Q: The target is a DUF2283 domain-containing protein from the TACK group: MRVEYDRESDILYIKFRDSKIVDTRMLGEDVYVDVGEGGNFVGIEIWRASQNAILPISKDLAEELKATLERSA

The starting binder is an antibody Fv, numbered sequentially along each chain: VH: QVQLKESGPGLVAPSQSLSITCTVSGFSLTGYFGNWVRQPPEKGLEWLGMIRSDGVTEYNSALKSRLSITKDNSKSQVFLKMNSLQTDDTARYYCAMSKPHGGLEYWGQGTLVTVSA VL: NIMMTQSPSSLAVSAGEKVTMSCKSSQSVLYSPYNKNYLAWYQQKPGQSPKLLIYWASDRASGVPDRFTGSGSGTDFTLTINSVQTEDLAVYYCHQYKIPSTFGGGTKLEIK

Modelled complex:
């Protein structure tokens, strides 16, 4: 499993298999699946990833850290 | 087998709005991105924007404030609305279809829009 | 926005000759997860709509003759027509399709 972020397209790519990608299909808003020959699952694309994944996860982690540090003080 | 046809007003007065309909036949619009491209007479191509298969829109940054792209999958139609037209908006307006990560695979014949007082 | 520069703006050749035209982007058009470039080429014959020739910089679209070859990477791309036919008279546009996408100014090919 490999995770790549293409900053310029703002796409977070999660690759599960080293197969040639022959199609990219919509799974939902901002979520696409990459498919190889024979319909094999290859990976997941999260489009507009900064707002959909990166910022929300980072915000949640920062809030948890802040809360932990305040309790320890 | 695949056909795209743009239908628009032809002549538009300055400061008015433009509405163009792209009608698609021969394939499902659901899996494609709907793009709009224009070409002024005797000039090159300018990408205006698109609506993705998932409904998210993306626009040319210089024109974003004047553009709205929508679609109706059940009617196989993609719509362009452009506000505050000026004479330099005179162009042939094309719809074109792409897959995710794909080039513009299918093109309509384009519709000429002339902006003149 | 990524600027696209095509050269030459026009050229004329005899049928059967090899033609090469250039497209340069102001920054990388690489899609790193696929290690492929978001670069396409279109042919627009007089009075017609553009037609997709090449995508991913070097992949021919369906039904495109193999005399059309795309190459290059990074910021420098080339369309080659190995043996020009009379029906190849057209303007050729390069297109980067990262969002927002942009076209080059075109290269007009004439047949002597």
């Amino acid at each position: 499993m490999r995770v790549e972020y293409d900053r310029e397209s703002d796409i977070l790519y999660i690759k599960f298999r080293d197969s040639k990608i022959v199609d990219t299909r919509m799974l939902g808003e901002d979520v696409y699946v990459d498919v190889g020959e024979g319909g094999n699952f290859v990976g997941i694309e999260i489009w507009r990833a900064s707002q959909n994944a990166i910022l929300p996860i980072s915000k949640d982690l920062a809030e948890e850290l802040k809360a932990t540090l305040e309790r320890s003080a | 087998q695949v056909q795209l046809k743009e239908s628009g007003p032809g002549l538009v007065a300055p400061s008015q709005s433009l509405s163009i309909t792209c009608t698609v036949s021969g394939f499902s619009l659901t899996g494609y991105f709907g793009n709009w491209v224009r070409q002024p007479p005797e000039k090159g191509l300018e990408w205006l924007g698109m609506i993705r298969s998932d409904g998210v829109t993306e626009y040319n940054s210089a024109l974003k404030s004047r553009l709205s792209i929508t679609k109706d999958n059940s009617k196989s139609q993609v719509f362009l609305k452009m506000n505050s037209l000026q004479t330099d908006d005179t162009a042939r307006y094309y719809c074109a279809m792409s897959k995710p990560h794909g080039g513009l695979e299918y093109w309509g014949q384009g519709t000429l829009v002339t902006v003149s007082a | 926005n990524i600027m696209m520069t095509q050269s030459p703006s026009s050229l004329a050749v005899s049928a059967g000759e090899k033609v090469t035209m250039s497209c340069k982007s102001s920054q990388s058009v690489l899609y790193s997860p696929y290690n492929k470039n978001y670069l396409a080429w279109y042919q627009q014959k007089p009075g017609q709509s553009p037609k997709l020739l090449i995508y991913w910089a070097s992949d021919r679209a369906s039904g495109v003759p193999d005399r059309f070859t795309g190459s290059g990477s990074g910021t420098d791309f080339t369309l080659t027509i190995n043996s020009v036919q009379t029906e190849d008279l057209a303007v050729y546009y390069c297109h980067q399709y990262k969002i927002p996408s942009t076209f080059g100014g075109g290269t007009k090919l004439e047949i002597k």

Where do they meet?

A: The structures and outcomes here are all computed, so they are plausible but untested by experiment. The site spans target strands and loops, mixing acidic residues such as D6, E8, D30, D34 and E45 with hydrophobic ones such as I11, Y13, M26, Y32 and W47. The heavy-chain loops gather around target Y32 and W47, while light-chain CDR-L1 reaches from target D6 to D34. This starting binder is the first working design.

Q: What happens with heavy-chain D54K and light-chain Y34K?

A: The variant is predicted to bind far worse. Heavy-chain D54, in CDR-H2, hydrogen-bonds to target Y32 and the D30 backbone. Light-chain Y34, in CDR-L1, rests against target Y13 and I21 and hydrogen-bonds to T24, D34 and E45. Lysines might seem suited to the nearby acids, but the variant has no reliable placement on the target.

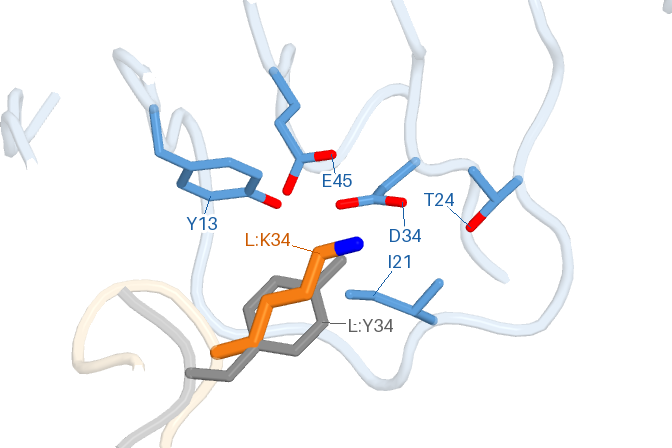
Light-chain Y34K near target Y13, I21, T24, D34 and E45, with the old side chain gray, the new one orange and the target blue. The close-ups each come from a single predicted structure, whose polar contacts are dashed; only those that persist from model to model count as bonds in the text.

Q: And light-chain P33K with Y34M?

A: This pair is computed to be strongly unfavorable, leaving the binding mode uncertain. Light-chain P33 lies against target D6 and Y13 and probably stiffens CDR-L1. Lysine would relax that constraint while methionine removes the neighboring hydroxyl, though their effects cannot be separated here.

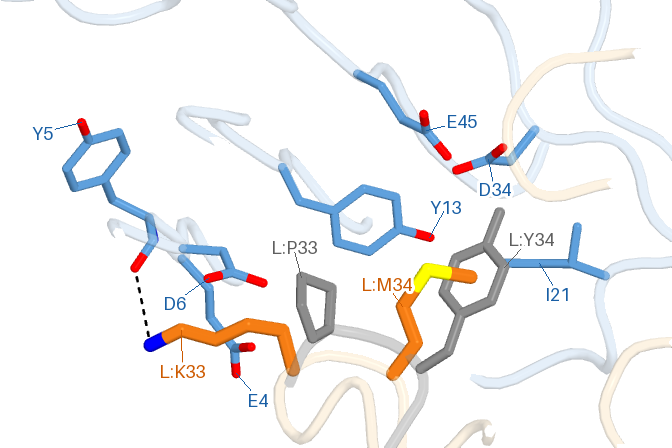
Light-chain P33K and Y34M near target D6, Y13, I21, D34 and E45.

Q: How about heavy-chain T30V with light-chain Y34V?

A: It is predicted to bind much worse, with no dependable pose. Heavy-chain T30, in CDR-H1, only grazes target M26. The light-chain valine looks the likelier cause, being too short and nonpolar to replace tyrosine's hydrogen bonds.

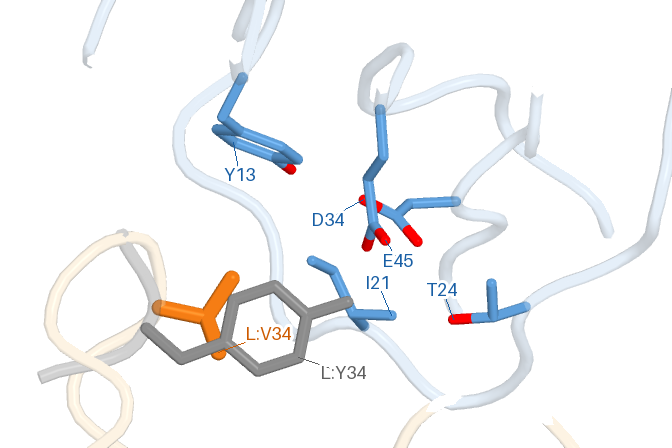
Light-chain Y34V near target Y13, I21, T24, D34 and E45.

Q: What does heavy-chain F33L do alone?

A: The mutation is computed to be highly unfavorable. This CDR-H1 phenylalanine sits against target Y32 and W47, and with leucine the complex is no longer well defined. Those target rings apparently need a flat aromatic partner, and being hydrophobic is not enough.

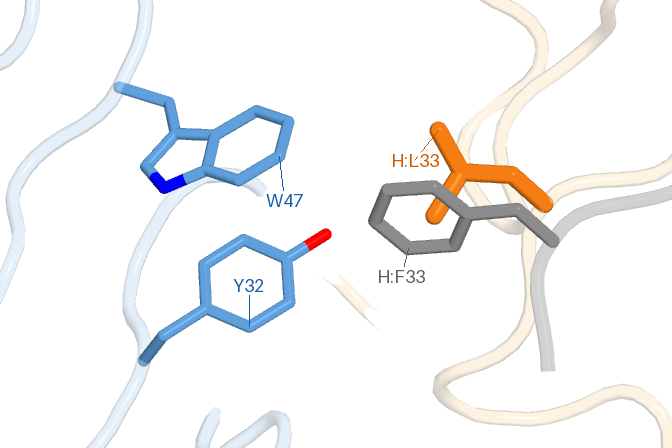
Heavy-chain F33L beside target Y32 and W47.

Q: And heavy-chain H101K?

A: That variant is predicted to bind far worse. The CDR-H3 histidine contacts target T24 and W47 and hydrogen-bonds to E45. Lysine could in principle pair with the glutamate, yet no convincing pose emerges. A compact ring that both packs and donates a hydrogen bond seems to matter more than charge.

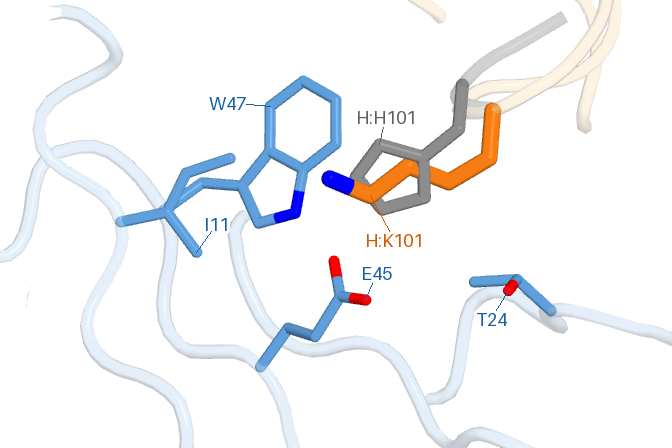
Heavy-chain H101K near target T24, E45 and W47.

Q: What about light-chain Y34M by itself?

A: Alone, it is computed to be strongly unfavorable, enough to leave the docking uncertain. Methionine might cover target I21, but cannot reproduce the hydrogen bonds to T24, D34 and E45. Like lysine and valine, it lacks both ring and hydroxyl, probably the combination this position needs.

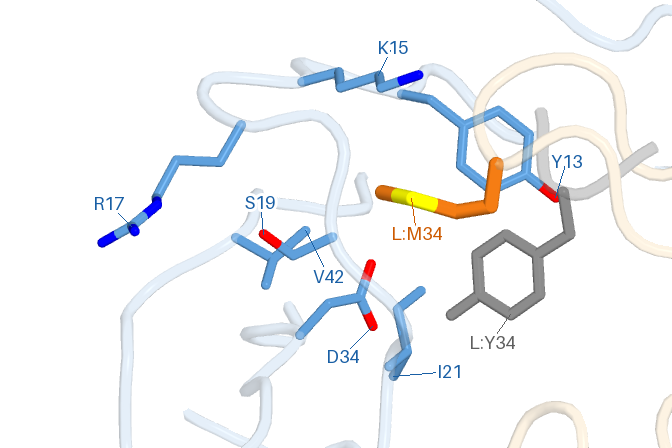
Light-chain Y34M near target Y13, I21 and D34.

Q: Suppose heavy-chain F33L comes with light-chain Y31H?

A: The pair is predicted to bind much worse, again without a trustworthy pose. Light-chain Y31, in CDR-L1, covers target D6 and I11, and histidine is smaller and more polar. Since heavy-chain F33L is so damaging alone, this says little about the histidine.

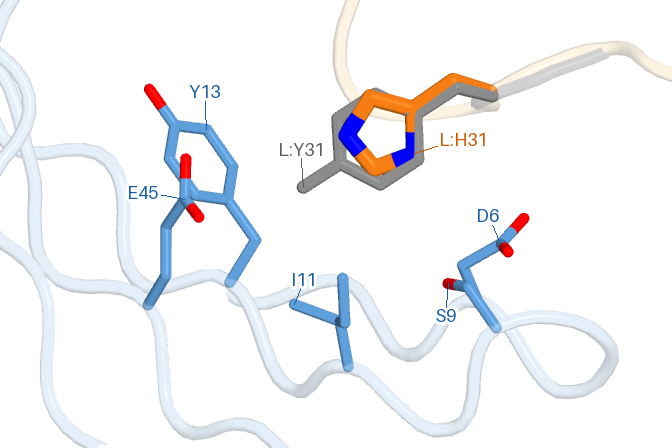
Light-chain Y31H, overlaid on the earlier design's pose, near target D6, S9 and I11.

Q: What comes of heavy-chain R52S?

A: It is computed to be very unfavorable. This CDR-H2 arginine forms a salt bridge with target D30 and lies along W47. Serine has neither the charge nor the reach, and the binder finds no clear position. Any relief of repulsion from target R48 appears insufficient.

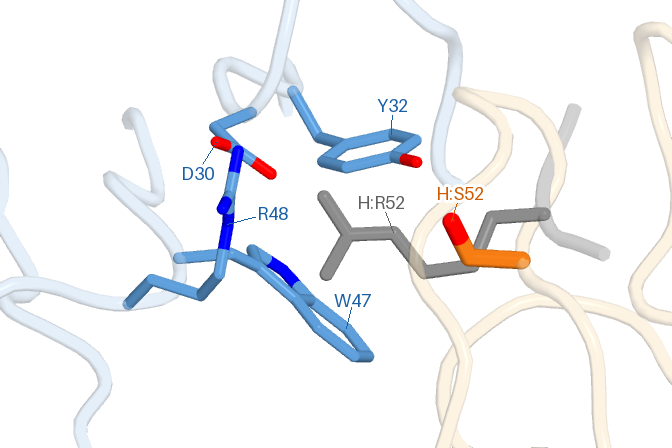
Heavy-chain R52S near target D30, W47 and R48.

Q: And heavy-chain D54K on its own?

A: The variant is predicted to bind far worse, with its placement unresolved. Although the aspartate is near the like-charged target D30, it nestles against M26, E29 and Y32 and makes hydrogen bonds there. Lysine is longer and cannot accept hydrogen bonds, which probably outweighs its complementary charge.

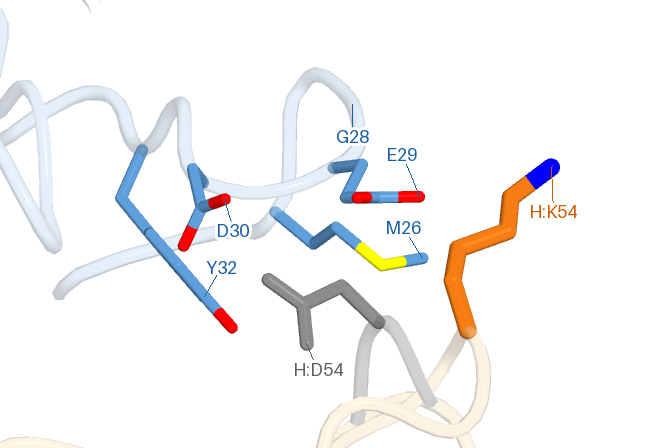
Heavy-chain D54K, overlaid on the earlier design's pose, near target M26, E29, D30 and Y32.

Q: How does heavy-chain R52M fare with light-chain S32T?

A: Together they are computed to be strongly unfavorable, and no credible pose remains. Methionine, like serine before it, cannot form the salt bridge to target D30. Light-chain S32 hydrogen-bonds to target D6 through both backbone and side chain. Threonine's extra methyl might disturb that, but it is not examined alone.

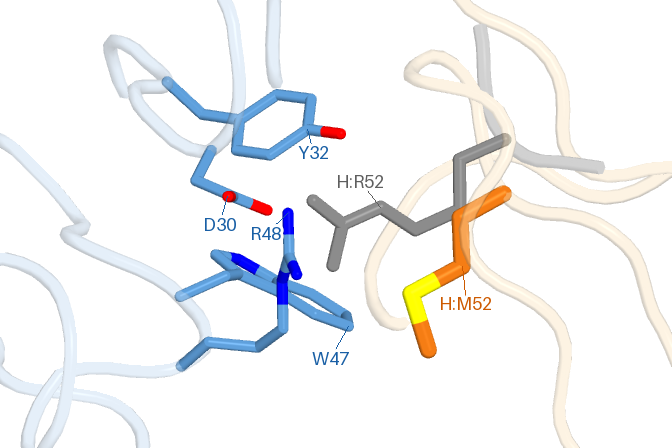
Heavy-chain R52M near target D30, W47 and R48.

Q: What about light-chain Q27Y with Y31F?

A: This variant is predicted to bind better and becomes the working design. In CDR-L1, Q27 only brushes target E8, and its replacement makes no lasting contact. Light-chain F31 covers target D6 and I11 just as tyrosine does. Shedding a hydroxyl with no evident partner may help, but the contacts do not show which mutation is responsible.

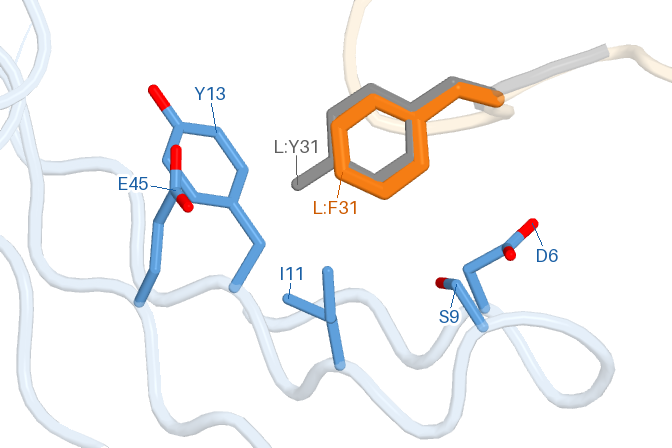
Light-chain Y31F near target D6, S9 and I11.

Q: And adding heavy-chain G31S and light-chain L30H?

A: The pair is computed to be favorable, and both join the working design. Heavy-chain position 31 has no persistent target contact either way, and light-chain position 30 still just skims target D6. Heavy-chain T30 now settles against target M26, so a subtle shift in CDR-H1 is possible, though neither mutation can be credited individually.

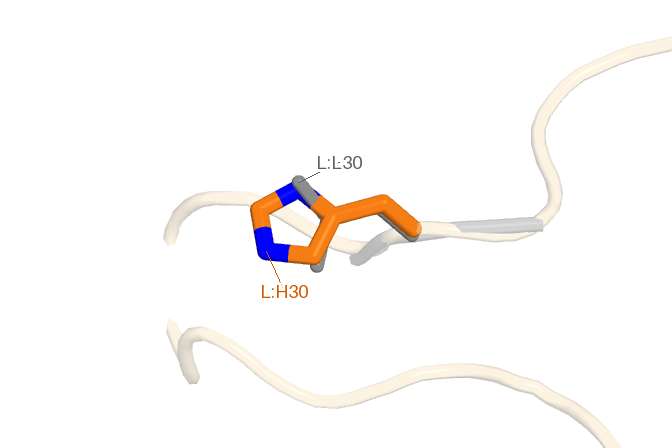
Light-chain L30H, with no target residue close enough to be drawn.

Q: What happens with heavy-chain H101T and light-chain P33F?

A: The variant is predicted to bind far worse than the working design, and its pose is doubtful. Threonine, like lysine earlier, lacks the histidine ring that meets target W47 and E45. Phenylalanine replaces a compact proline beside target D6 and Y13 and may crowd them. Either could account for the loss.

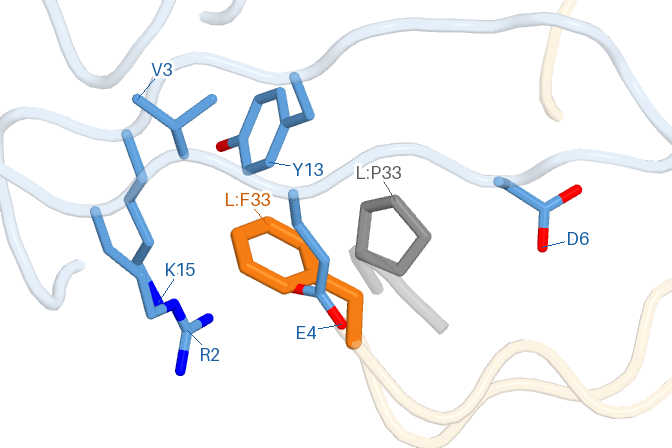
Light-chain P33F, overlaid on the earlier design's pose, near target E4, D6 and Y13.

Q: And light-chain K98R?

A: This mutation is computed to be favorable and enters the working design. The CDR-L3 lysine, by this stage, forms a salt bridge with target D6 and touches E8 and S9. Arginine keeps the latter contacts but loses the bridge. Meanwhile light-chain F31 gains contact with target S9, and heavy-chain P100 with target W47. The benefit may therefore come from a snugger overall fit.

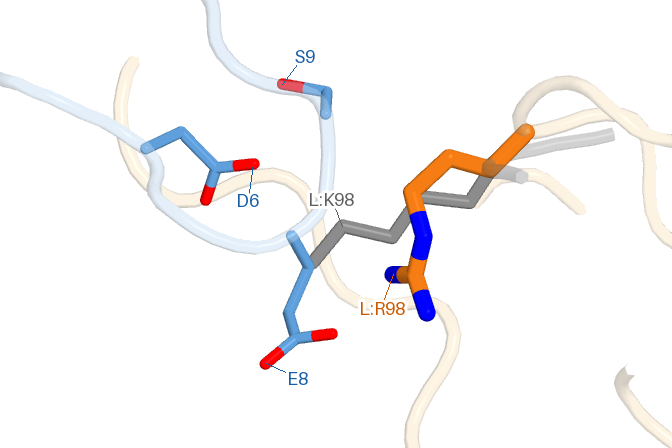
Light-chain K98R near target D6, E8 and S9.

Q: What if light-chain F31Y and R98K restore the original residues?

A: That variant is predicted to bind worse, so the working design stands. The lysine forms a salt bridge with target E8, heavy-chain S53 hydrogen-bonds to target Y32, and light-chain Y34 gains contact with target D34. However, both reverted residues lose touch with target S9, and heavy-chain P100 leaves target W47. The added polar bonds apparently do not repay that packing.

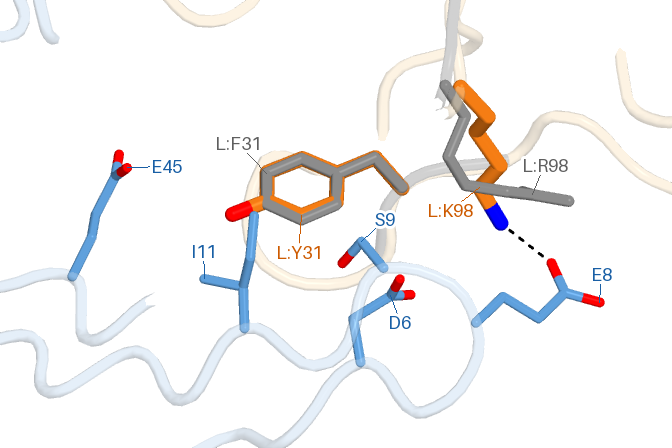
Light-chain F31Y and R98K near target D6, E8, S9 and I11.

Q: And light-chain H30L with R98K?

A: These reversions are computed to be unfavorable and are not kept. Leucine, like histidine, makes only glancing contact with target D6, while lysine touches target E8 but not S9. This fits a preference for arginine and leaves the histidine's own contribution unsettled.

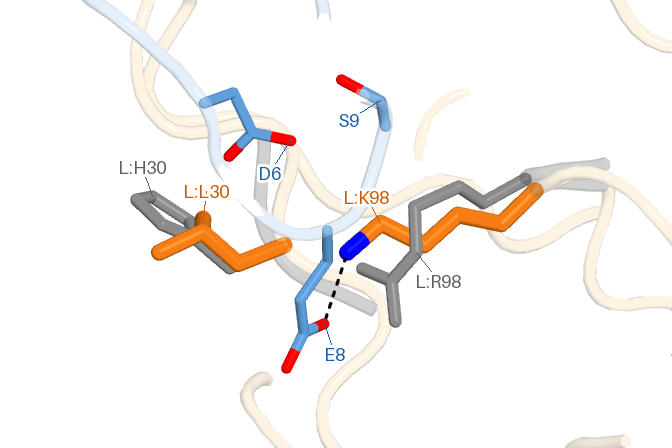
Light-chain R98K and H30L, shown with target D6, E8 and S9.

Q: Which design is best overall?

A: The one carrying heavy-chain G31S and light-chain Q27Y, L30H, Y31F and K98R. It is predicted to bind far better than the start, with a confidently modelled interface: VH: QVQLKESGPGLVAPSQSLSITCTVSGFSLTSYFGNWVRQPPEKGLEWLGMIRSDGVTEYNSALKSRLSITKDNSKSQVFLKMNSLQTDDTARYYCAMSKPHGGLEYWGQGTLVTVSA VL: NIMMTQSPSSLAVSAGEKVTMSCKSSYSVHFSPYNKNYLAWYQQKPGQSPKLLIYWASDRASGVPDRFTGSGSGTDFTLTINSVQTEDLAVYYCHQYRIPSTFGGGTKLEIK

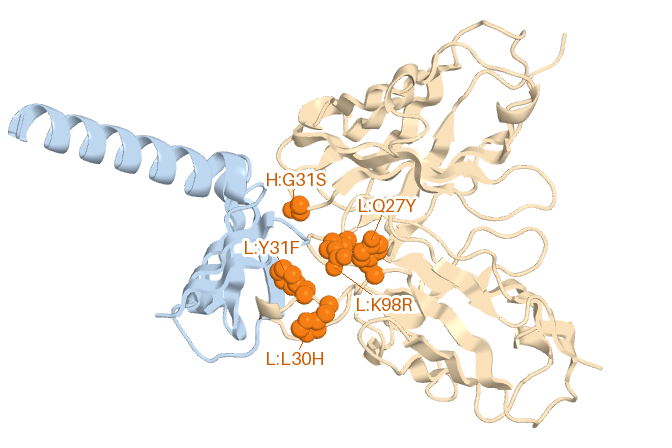
The final complex, with the target pale blue, the binder pale orange and the side chains that differ from the start as orange spheres.

Q: What does this target want from a binder?

A: The predictions favor a core that keeps its precise chemistry. On the heavy-chain side, that means aromatic F33 against target Y32 and W47, R52 pairing with target D30, short, hydrogen-bond-accepting D54 beside target Y32, and the H101 ring bonding to target E45. Light-chain Y34 supplies a ring against target I21 and hydrogen bonds to T24, D34 and E45. Light-chain S32 and P33, next to target D6, are sensible to retain, though they change only alongside other mutations.

The predicted gains lie around the edge. Arginine is favored at light-chain 98, against target E8 and S9. Phenylalanine at light-chain 31 appears to suit target I11, with less direct evidence. The predictions argue against swapping core rings for aliphatic side chains, removing the heavy-chain R52 charge, or inserting lysine simply because the target has an acid nearby.